Target, an archaeal dihydroneopterin aldolase: MDKIILQECSFQAHIGVSDDERNTKQEILIDIELHTDITKAAESDNIDDTINYSAVHSLIKEKIDEKPYKLLETLAEELVTTLFTQFSVEKVTIRVMKSLPKKNIKYAAVEIERAK

Starting nanobody (VHH): QVQLVESGGGSVQAGGSLRLSCAASGNTVSNYNVGWFRQAPGKEREGVAALLTGAGVTYYADSVKGRFTVSLDNAKNTVYLQMNSLKPEDTALYYCAAIELGKLDNPLGERSYDYWGQGTQVTVSA

This is the structural model for those sequences.
């Protein structure tokens, strides 16, 4: 199945289990795969025949800015649910990454895959 | 299947305001993403604003950002477009359009929408 990829999208988020971490914005990285048929757009060369990935990015930013989160798992599930609710996507793979330099971990991540 | 009827168009002087209504029947409007489009004479129809009802997220064309606001009244099954600080270049036939949740490709793209109203005329004089 064809897919549209948004790789290493950077967002500033209020996320973390502790209050101190969550009350300060931090960078998170998000990888997104939108599984959808791209043949119609390839034939027409018209943005209206494919998922507008700039619109997807904007929606993700709005959802991240809407409220703080404790867990990467919760953010990942809410983003996938939102994408399925709005866009014509068959399957979504999302990875949400947070840096943990004080724990000697470059990134901790949650990756989920959901299909209609 | 949803039917859409626009209303609230008219003539107004530049700087004025109008509120357009998109009344839905045959289904609950919150089951759809709703877009507002406009077509000026001799021009292509363009997306103006959209409300993604599932996520509660709005999109606006750059030309109307800060001046237009889309909103939903579930009790009246109606979506509104509040148009403030109107300019002569806003003169157009305005349409509302809808697409079922989960089927949207481009919020401001007319080809993303399946159901269309008949349009309401807005005329802004200098």
């Amino acid at each position: 199945m064809d897919k549209i990829i948004l790789q290493e999208c950077s967002f500033q988020a209020h996320i973390g289990v502790s209050d101190d971490e969550r009350n300060t914005k931090q960078e998170i990285l998000i990888d997104i795969e939108l599984h959808t048929d791209i043949t119609k757009a390839a034939e027409s060369d018209n943005i209206d025949d494919t998922i507008n990935y700039s619109a997807v990015h904007s929606l993700i930013k709005e959802k991240i800015d809407e409220k703080p989160y404790k867990l990467l798992e919760t953010l990942a599930e809410e983003l996938v649910t939102t994408l399925f609710t709005q866009f014509s996507v068959e399957k979504v793979t999302i990875r949400v990454m947070k840096s943990l330099p004080k724990k000697n971990i470059k990134y901790a991540a949650v990756e989920i895959e959901r299909a209609k | 299947q949803v039917q859409l009827v626009e209303s609230g168009g008219g003539s107004v002087q530049a700087g004025g305001s109008l509120r357009l209504s998109c009344a839905a029947s045959g289904n609950t409007v919150s089951n759809y993403n709703v877009g507002w489009f406009r077509q000026a004479p001799g021009k292509e129809r363009e997306g103006v604003a959209a409300l993604l009802t599932g996520a509660g997220v709005t999109y606006y064309a750059d030309s109307v950002k800060g001046r237009f606001t889309v909103s939903l009244d579930n009790a009246k099954n109606t979506v509104y477009l509040q148009m403030n600080s109107l300019k002569p270049e806003d003169t157009a036939l305005y349409y509302c359009a809808a697409i079922e949740l989960g089927k949207l490709d481009n919020p401001l793209g007319e080809r993303s929408y399946d159901y269309w109203g008949q349009g309401t005329q807005v005329t802004v004089s200098a």

The site is mostly helical and spans three stretches of the target: N46 to N52, A55 to E66, and T81 to S88. The nanobody approaches it mainly with CDR2 and CDR3. Numbering runs sequentially along each chain, not by an antibody scheme. Every structure and binding outcome here is computed, not measured.

## Mutant 1

L52→Y replaces a CDR2 leucine resting against target Q86, and N106→L a CDR3 asparagine hydrogen-bonded to target D48 and N52. The mutant underperforms the starting design by a wide margin in silico. No reliable binding mode emerges. Leucine cannot make the asparagine's side-chain hydrogen bonds, though the bulkier tyrosine could also be responsible.

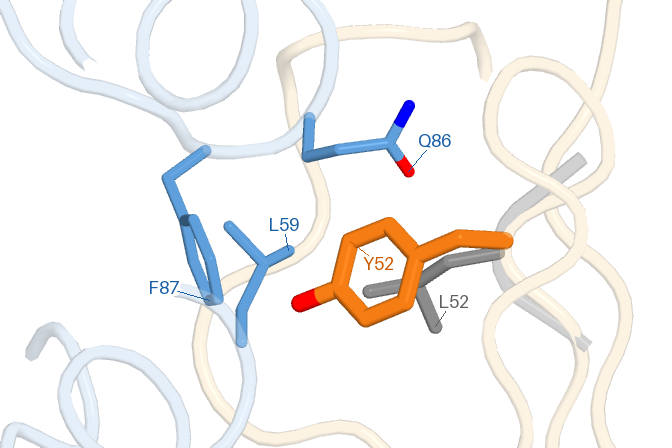
L52→Y laid onto the earlier pose near target L59, Q86 and F87, with the old side chain gray, the new one orange and target residues blue. Throughout, dashed lines are the polar contacts of just the one model drawn; the text counts only contacts that most of the models share.

## Mutant 2

D105→R changes a CDR3 residue that touches target T50 and I51, hydrogen-bonds to S88 and pairs backbones with N52. R111→K changes one that touches target N46 and D48 and salt-bridges D49, close to the like-charged K40.

This pair outperforms the start in silico and becomes the current lead. R105 loses only the S88 bond, while K111 keeps D48 and the salt bridge but leaves N46 and K40. Less repulsion from K40, or a better charge match to the acidic D48 and D49, may explain the gain.

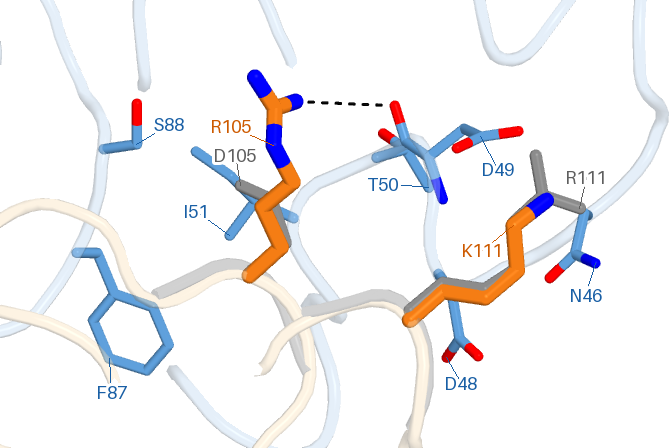
D105→R and R111→K near target D48, D49, T50, I51 and S88.

## Mutant 3

Y59→M removes a CDR2 tyrosine that touches target A55 and hydrogen-bonds to its backbone. R105→K shortens the side chain lying against target T50 and I51.

In silico the mutant outperforms the current lead, and both substitutions are kept. M59 trades the hydrogen bond for contact with target A55, S58 and L59, K105 adds target S88, and binder L52 now reaches target L59. Broader packing is the likely benefit, though neither substitution can be credited alone.

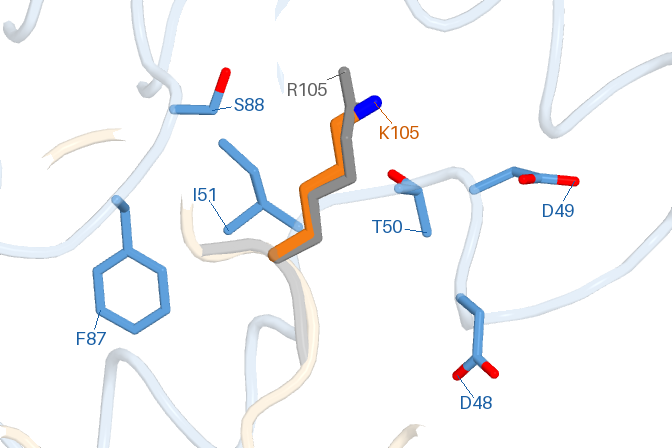
R105→K near target T50, I51 and S88.

## Mutant 4

G102→R adds a side chain where the CDR3 backbone hydrogen-bonds to target T85, Q86 and S88. The result underperforms in silico. Arginine touches target F84 and T85, and binder A55 gains a bond to target K63, but the S88 bond disappears and binder L52 leaves target Q86. Glycine probably lets the loop fit more closely.

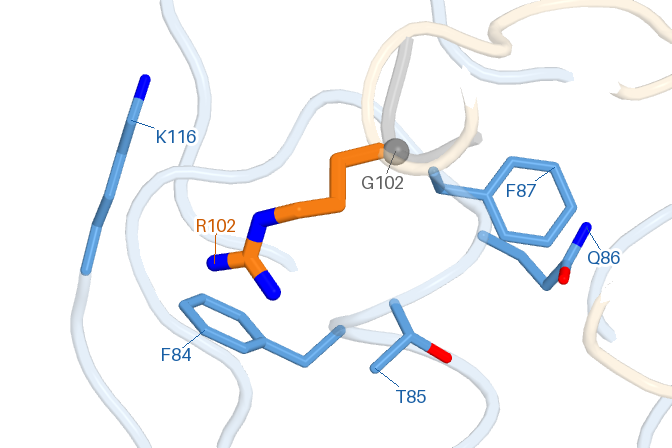
G102→R near target F84, T85, Q86 and F87.

## Mutant 5

L101→V and G109→A alter CDR3 residues that only graze the target, the first at T85 and Q86, the second at D48. Together they underperform severely in silico, and the complex cannot be modelled with confidence. Such faint contacts do not explain this; the loop's shape may depend on one or both residues.

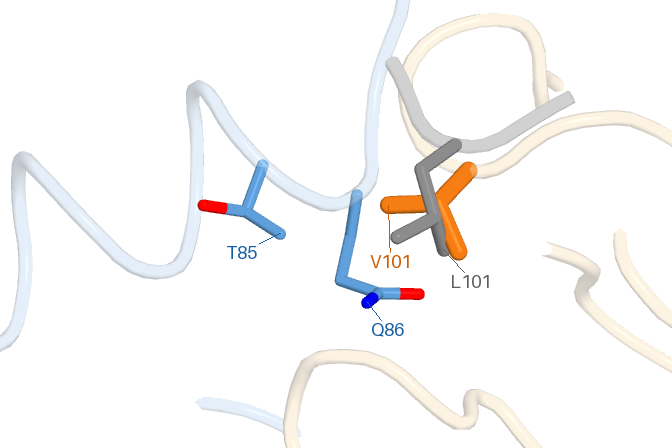
L101→V near target T85 and Q86.

## Mutant 6

L101→I reshapes the leucine skimming target T85 and Q86. L104→F enlarges one that touches target F87 and bonds by backbone to Q86 and S88. The combination heavily underperforms the current lead in silico, with no dependable pose. A ring at 104 or earlier branching at 101 could disturb the backbone pairing.

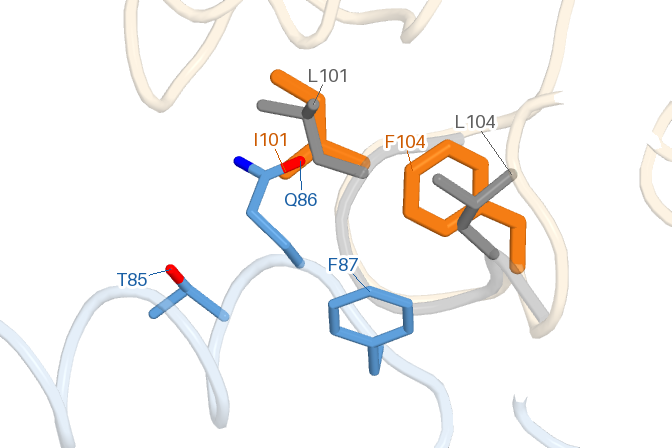
L101→I and L104→F near target T85, Q86 and F87.

## Mutant 7

K105→F replaces the lysine against target T50, I51 and S88, and N106→K the asparagine bonded to target D48 and N52. In silico, this mutant underperforms by a large margin. Its placement is uncertain. Lysine could in principle pair with D48, but may be too long to stand in for asparagine, and the rigid ring at 105 is equally suspect.

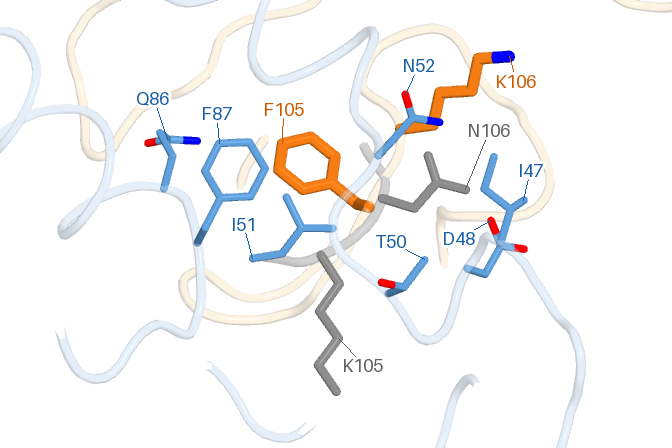
K105→F and N106→K near target D48, T50, I51 and N52.

## Mutant 8

G54→F puts a ring on a CDR2 residue whose only contact is a backbone hydrogen bond to target Q86. It outperforms the current lead in silico and takes its place.

F54 keeps that bond and lies across target T81, T82, T85 and Q86. Binder A55 gains contact with target L59 as binder V57 loses it, and two CDR3 backbone bonds go, from G102 to target S88 and from L104 to target Q86. Covering the threonine-rich helix face apparently outweighs these losses.

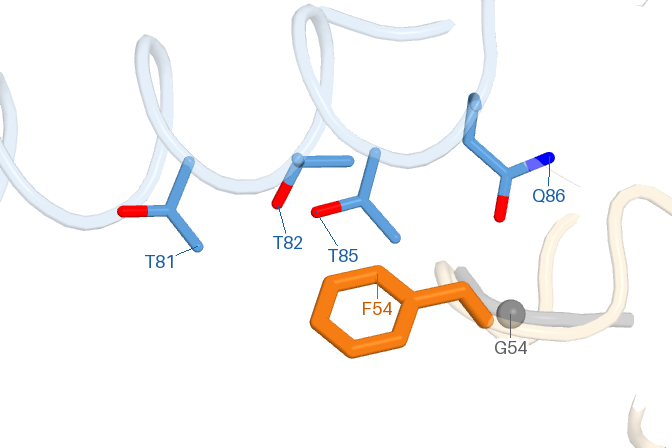
G54→F near target T81, T82, T85 and Q86.

## Mutant 9

F54→Y adds a hydroxyl to the ring on that helix face, and N106→S shortens the residue bonded to target D48 and N52. The pair underperforms in silico. Y54 no longer touches target T81, and S106 merely brushes its neighbours. Serine is probably too short to make the bonds, though either loss could matter.

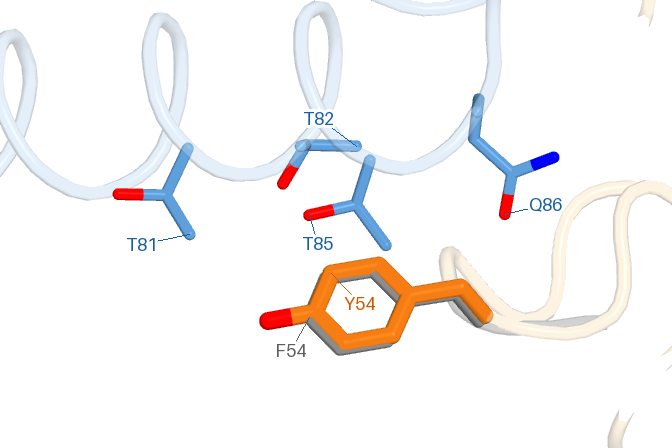
F54→Y near target T81, T82, T85 and Q86.

## Mutant 10

L101→G and G102→L swap a leucine in faint contact with target T85 and Q86 and a glycine paired with their backbone. The swap underperforms drastically in silico, leaving no trustworthy pose. As with arginine earlier, a side chain at 102 may hinder the pairing, and losing L101 may loosen the loop.

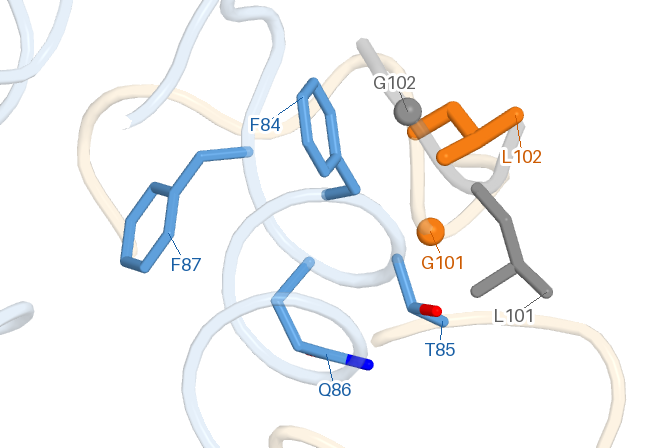
L101→G and G102→L near target F84, T85, Q86 and F87.

## Mutant 11

K103→I changes a CDR3 lysine that skims target Q86, F87 and S88, while N106→M changes the partner of target D48 and N52. Compared with the current lead, the mutant strongly underperforms in silico. No convincing complex forms. Methionine's lack of an amide is a plausible cause, but isoleucine may contribute.

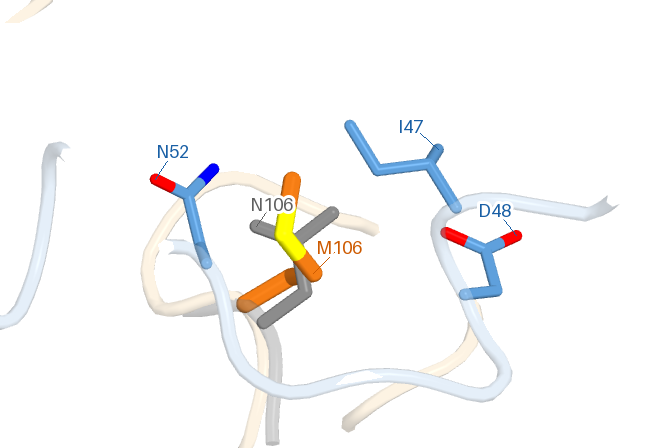
N106→M near target I47, D48 and N52.

## Mutant 12

K103→Y replaces the same lightly touching lysine, and L104→A trims the leucine that meets target F87 and bonds by backbone to S88. These substitutions underperform sharply in silico, and the pose is unresolved. Alanine would probably lose the nonpolar contact with F87; the tyrosine's share is unknown.

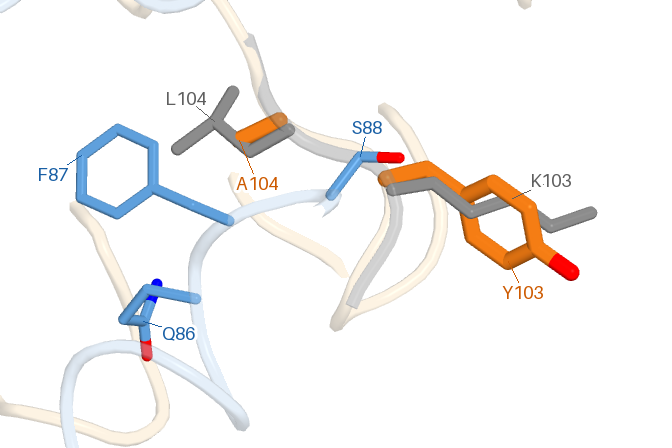
K103→Y and L104→A near target Q86, F87 and S88.

## Mutant 13

K105→W places an indole where lysine lies along target T50, I51 and S88 and pairs backbones with N52. In silico it underperforms the current lead by far. Tryptophan keeps all these contacts and adds target D49, so contacts do not explain the drop. A flexible, positive side chain may better suit this acidic neighbourhood.

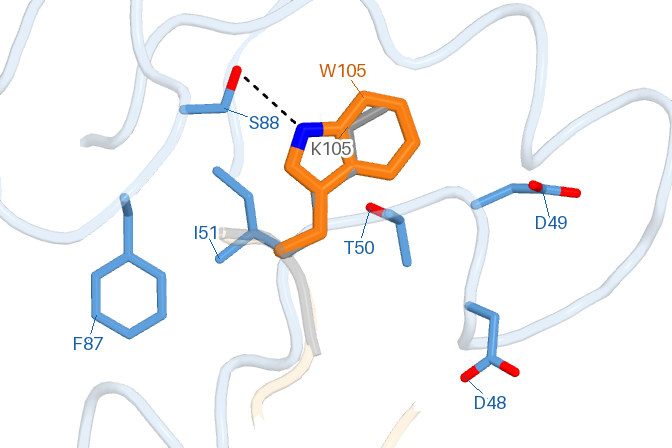
K105→W near target D49, T50, I51 and S88.

## Mutant 14

L52→Y enlarges the leucine now nestled against target L59, Q86 and F87, and T53→D charges a CDR2 residue that grazes target Q86. The outcome in silico is a large underperformance.

Y52 moves to target A55, touching it and bonding to its backbone. D53 meets target L59 and Q86 and salt-bridges K63. Meanwhile binder F54 loses target T81, T82 and its Q86 bond. The new polar contacts seem poor compensation for a displaced CDR2.

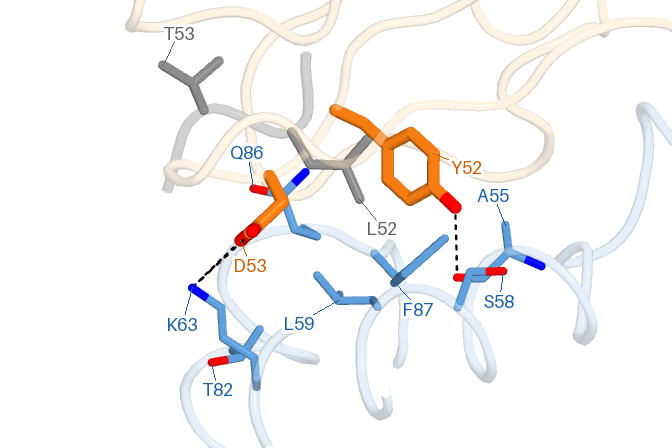
L52→Y and T53→D near target A55, L59, K63, Q86 and F87.

## Mutant 15

N33→L removes a CDR1 asparagine hydrogen-bonded to target Q86. A55→Q lengthens a binder alanine that touches target L59 and Q86 and bonds to Q86 by backbone.

This mutant underperforms greatly in silico. L33 touches Q86 without bonding, and Q55 finds no lasting partner. Binder L52 loses target Q86, and F54 loses target T81 and T82. The missing bond, or crowding by glutamine, may unseat CDR2.

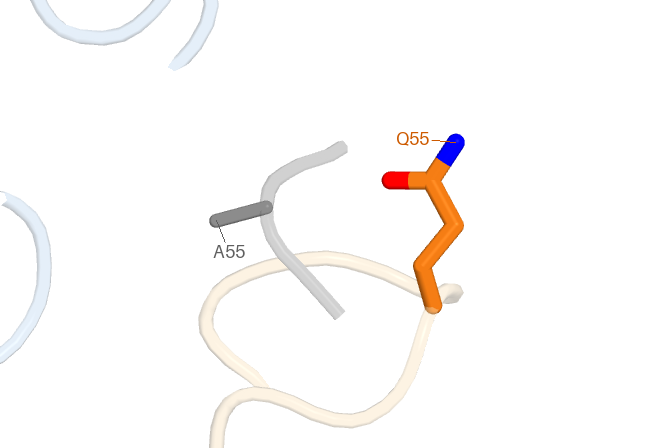
A55→Q, with the old binder laid onto the new pose and no target residue near enough to draw.

## Mutant 16

L104→W enlarges the side chain against target F87, and N106→L replaces the one bonded to target D48 and N52. Far from matching the current lead, the pair underperforms steeply in silico. Its pose cannot be pinned down. Crowding at 104 and lost hydrogen bonds at 106 are both plausible causes.

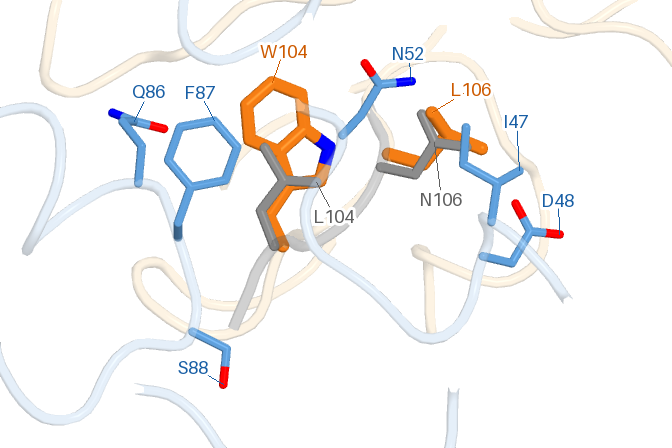
L104→W and N106→L near target D48, N52, F87 and S88.

## Mutant 17

L101→K puts a charge on the leucine at the fringe of target T85 and Q86. On its own, it underperforms by a wide margin in silico. K101 touches T85 and a few contacts appear elsewhere, but binder F54 loses target T81, T82 and T85. L101 may therefore support the loop arrangement that seats F54, which would also fit the valine, isoleucine and glycine mutants.

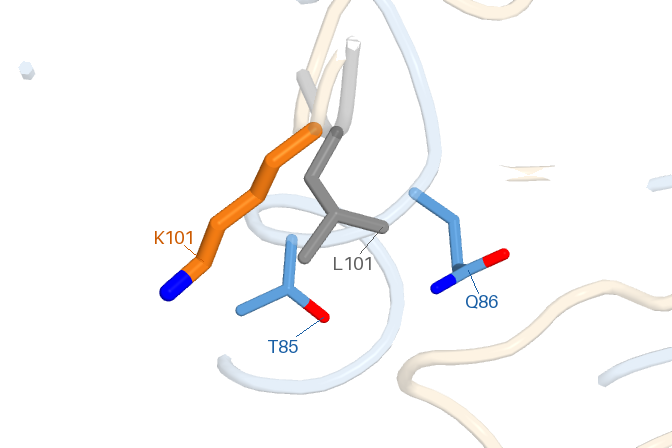
L101→K near target T85 and Q86.

## Final design

The best design is mutant 8, carrying G54→F, Y59→M, D105→K and R111→K. It far outperforms the start in silico, with a confidently predicted interface.

Final sequence: QVQLVESGGGSVQAGGSLRLSCAASGNTVSNYNVGWFRQAPGKEREGVAALLTFAGVTMYADSVKGRFTVSLDNAKNTVYLQMNSLKPEDTALYYCAAIELGKLKNPLGEKSYDYWGQGTQVTVSA

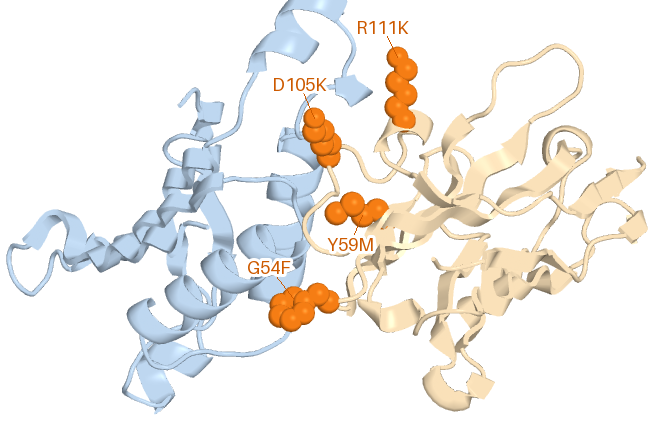
The final complex, with the target pale blue, the binder pale orange and side chains that differ from the start as orange spheres.

The predictions favor a binder that surrounds target Q86 and covers the nonpolar surface nearby. Phenylalanine at binder 54, the only gain traced to a single substitution, covers target T81, T82 and T85. Binder L52, A55 and M59 supply nonpolar side chains around target L59, and binder N33 hydrogen-bonds to target Q86.

In CDR3, they favor glycine at 102 for backbone pairing with target T85 and Q86, leucine at 104 against target F87, and asparagine at 106 for target D48 and N52. Lysines at 105 and 111 suit the acidic stretch around target D48 to T50. The evidence for 104, 106 and 111 comes only from paired substitutions.

The changes to avoid, on these predictions, are a bulky side chain at 102, an aromatic ring at 105, and anything that pulls F54 off its helix. Lightly touching residues such as binder L101 should not be assumed free to change.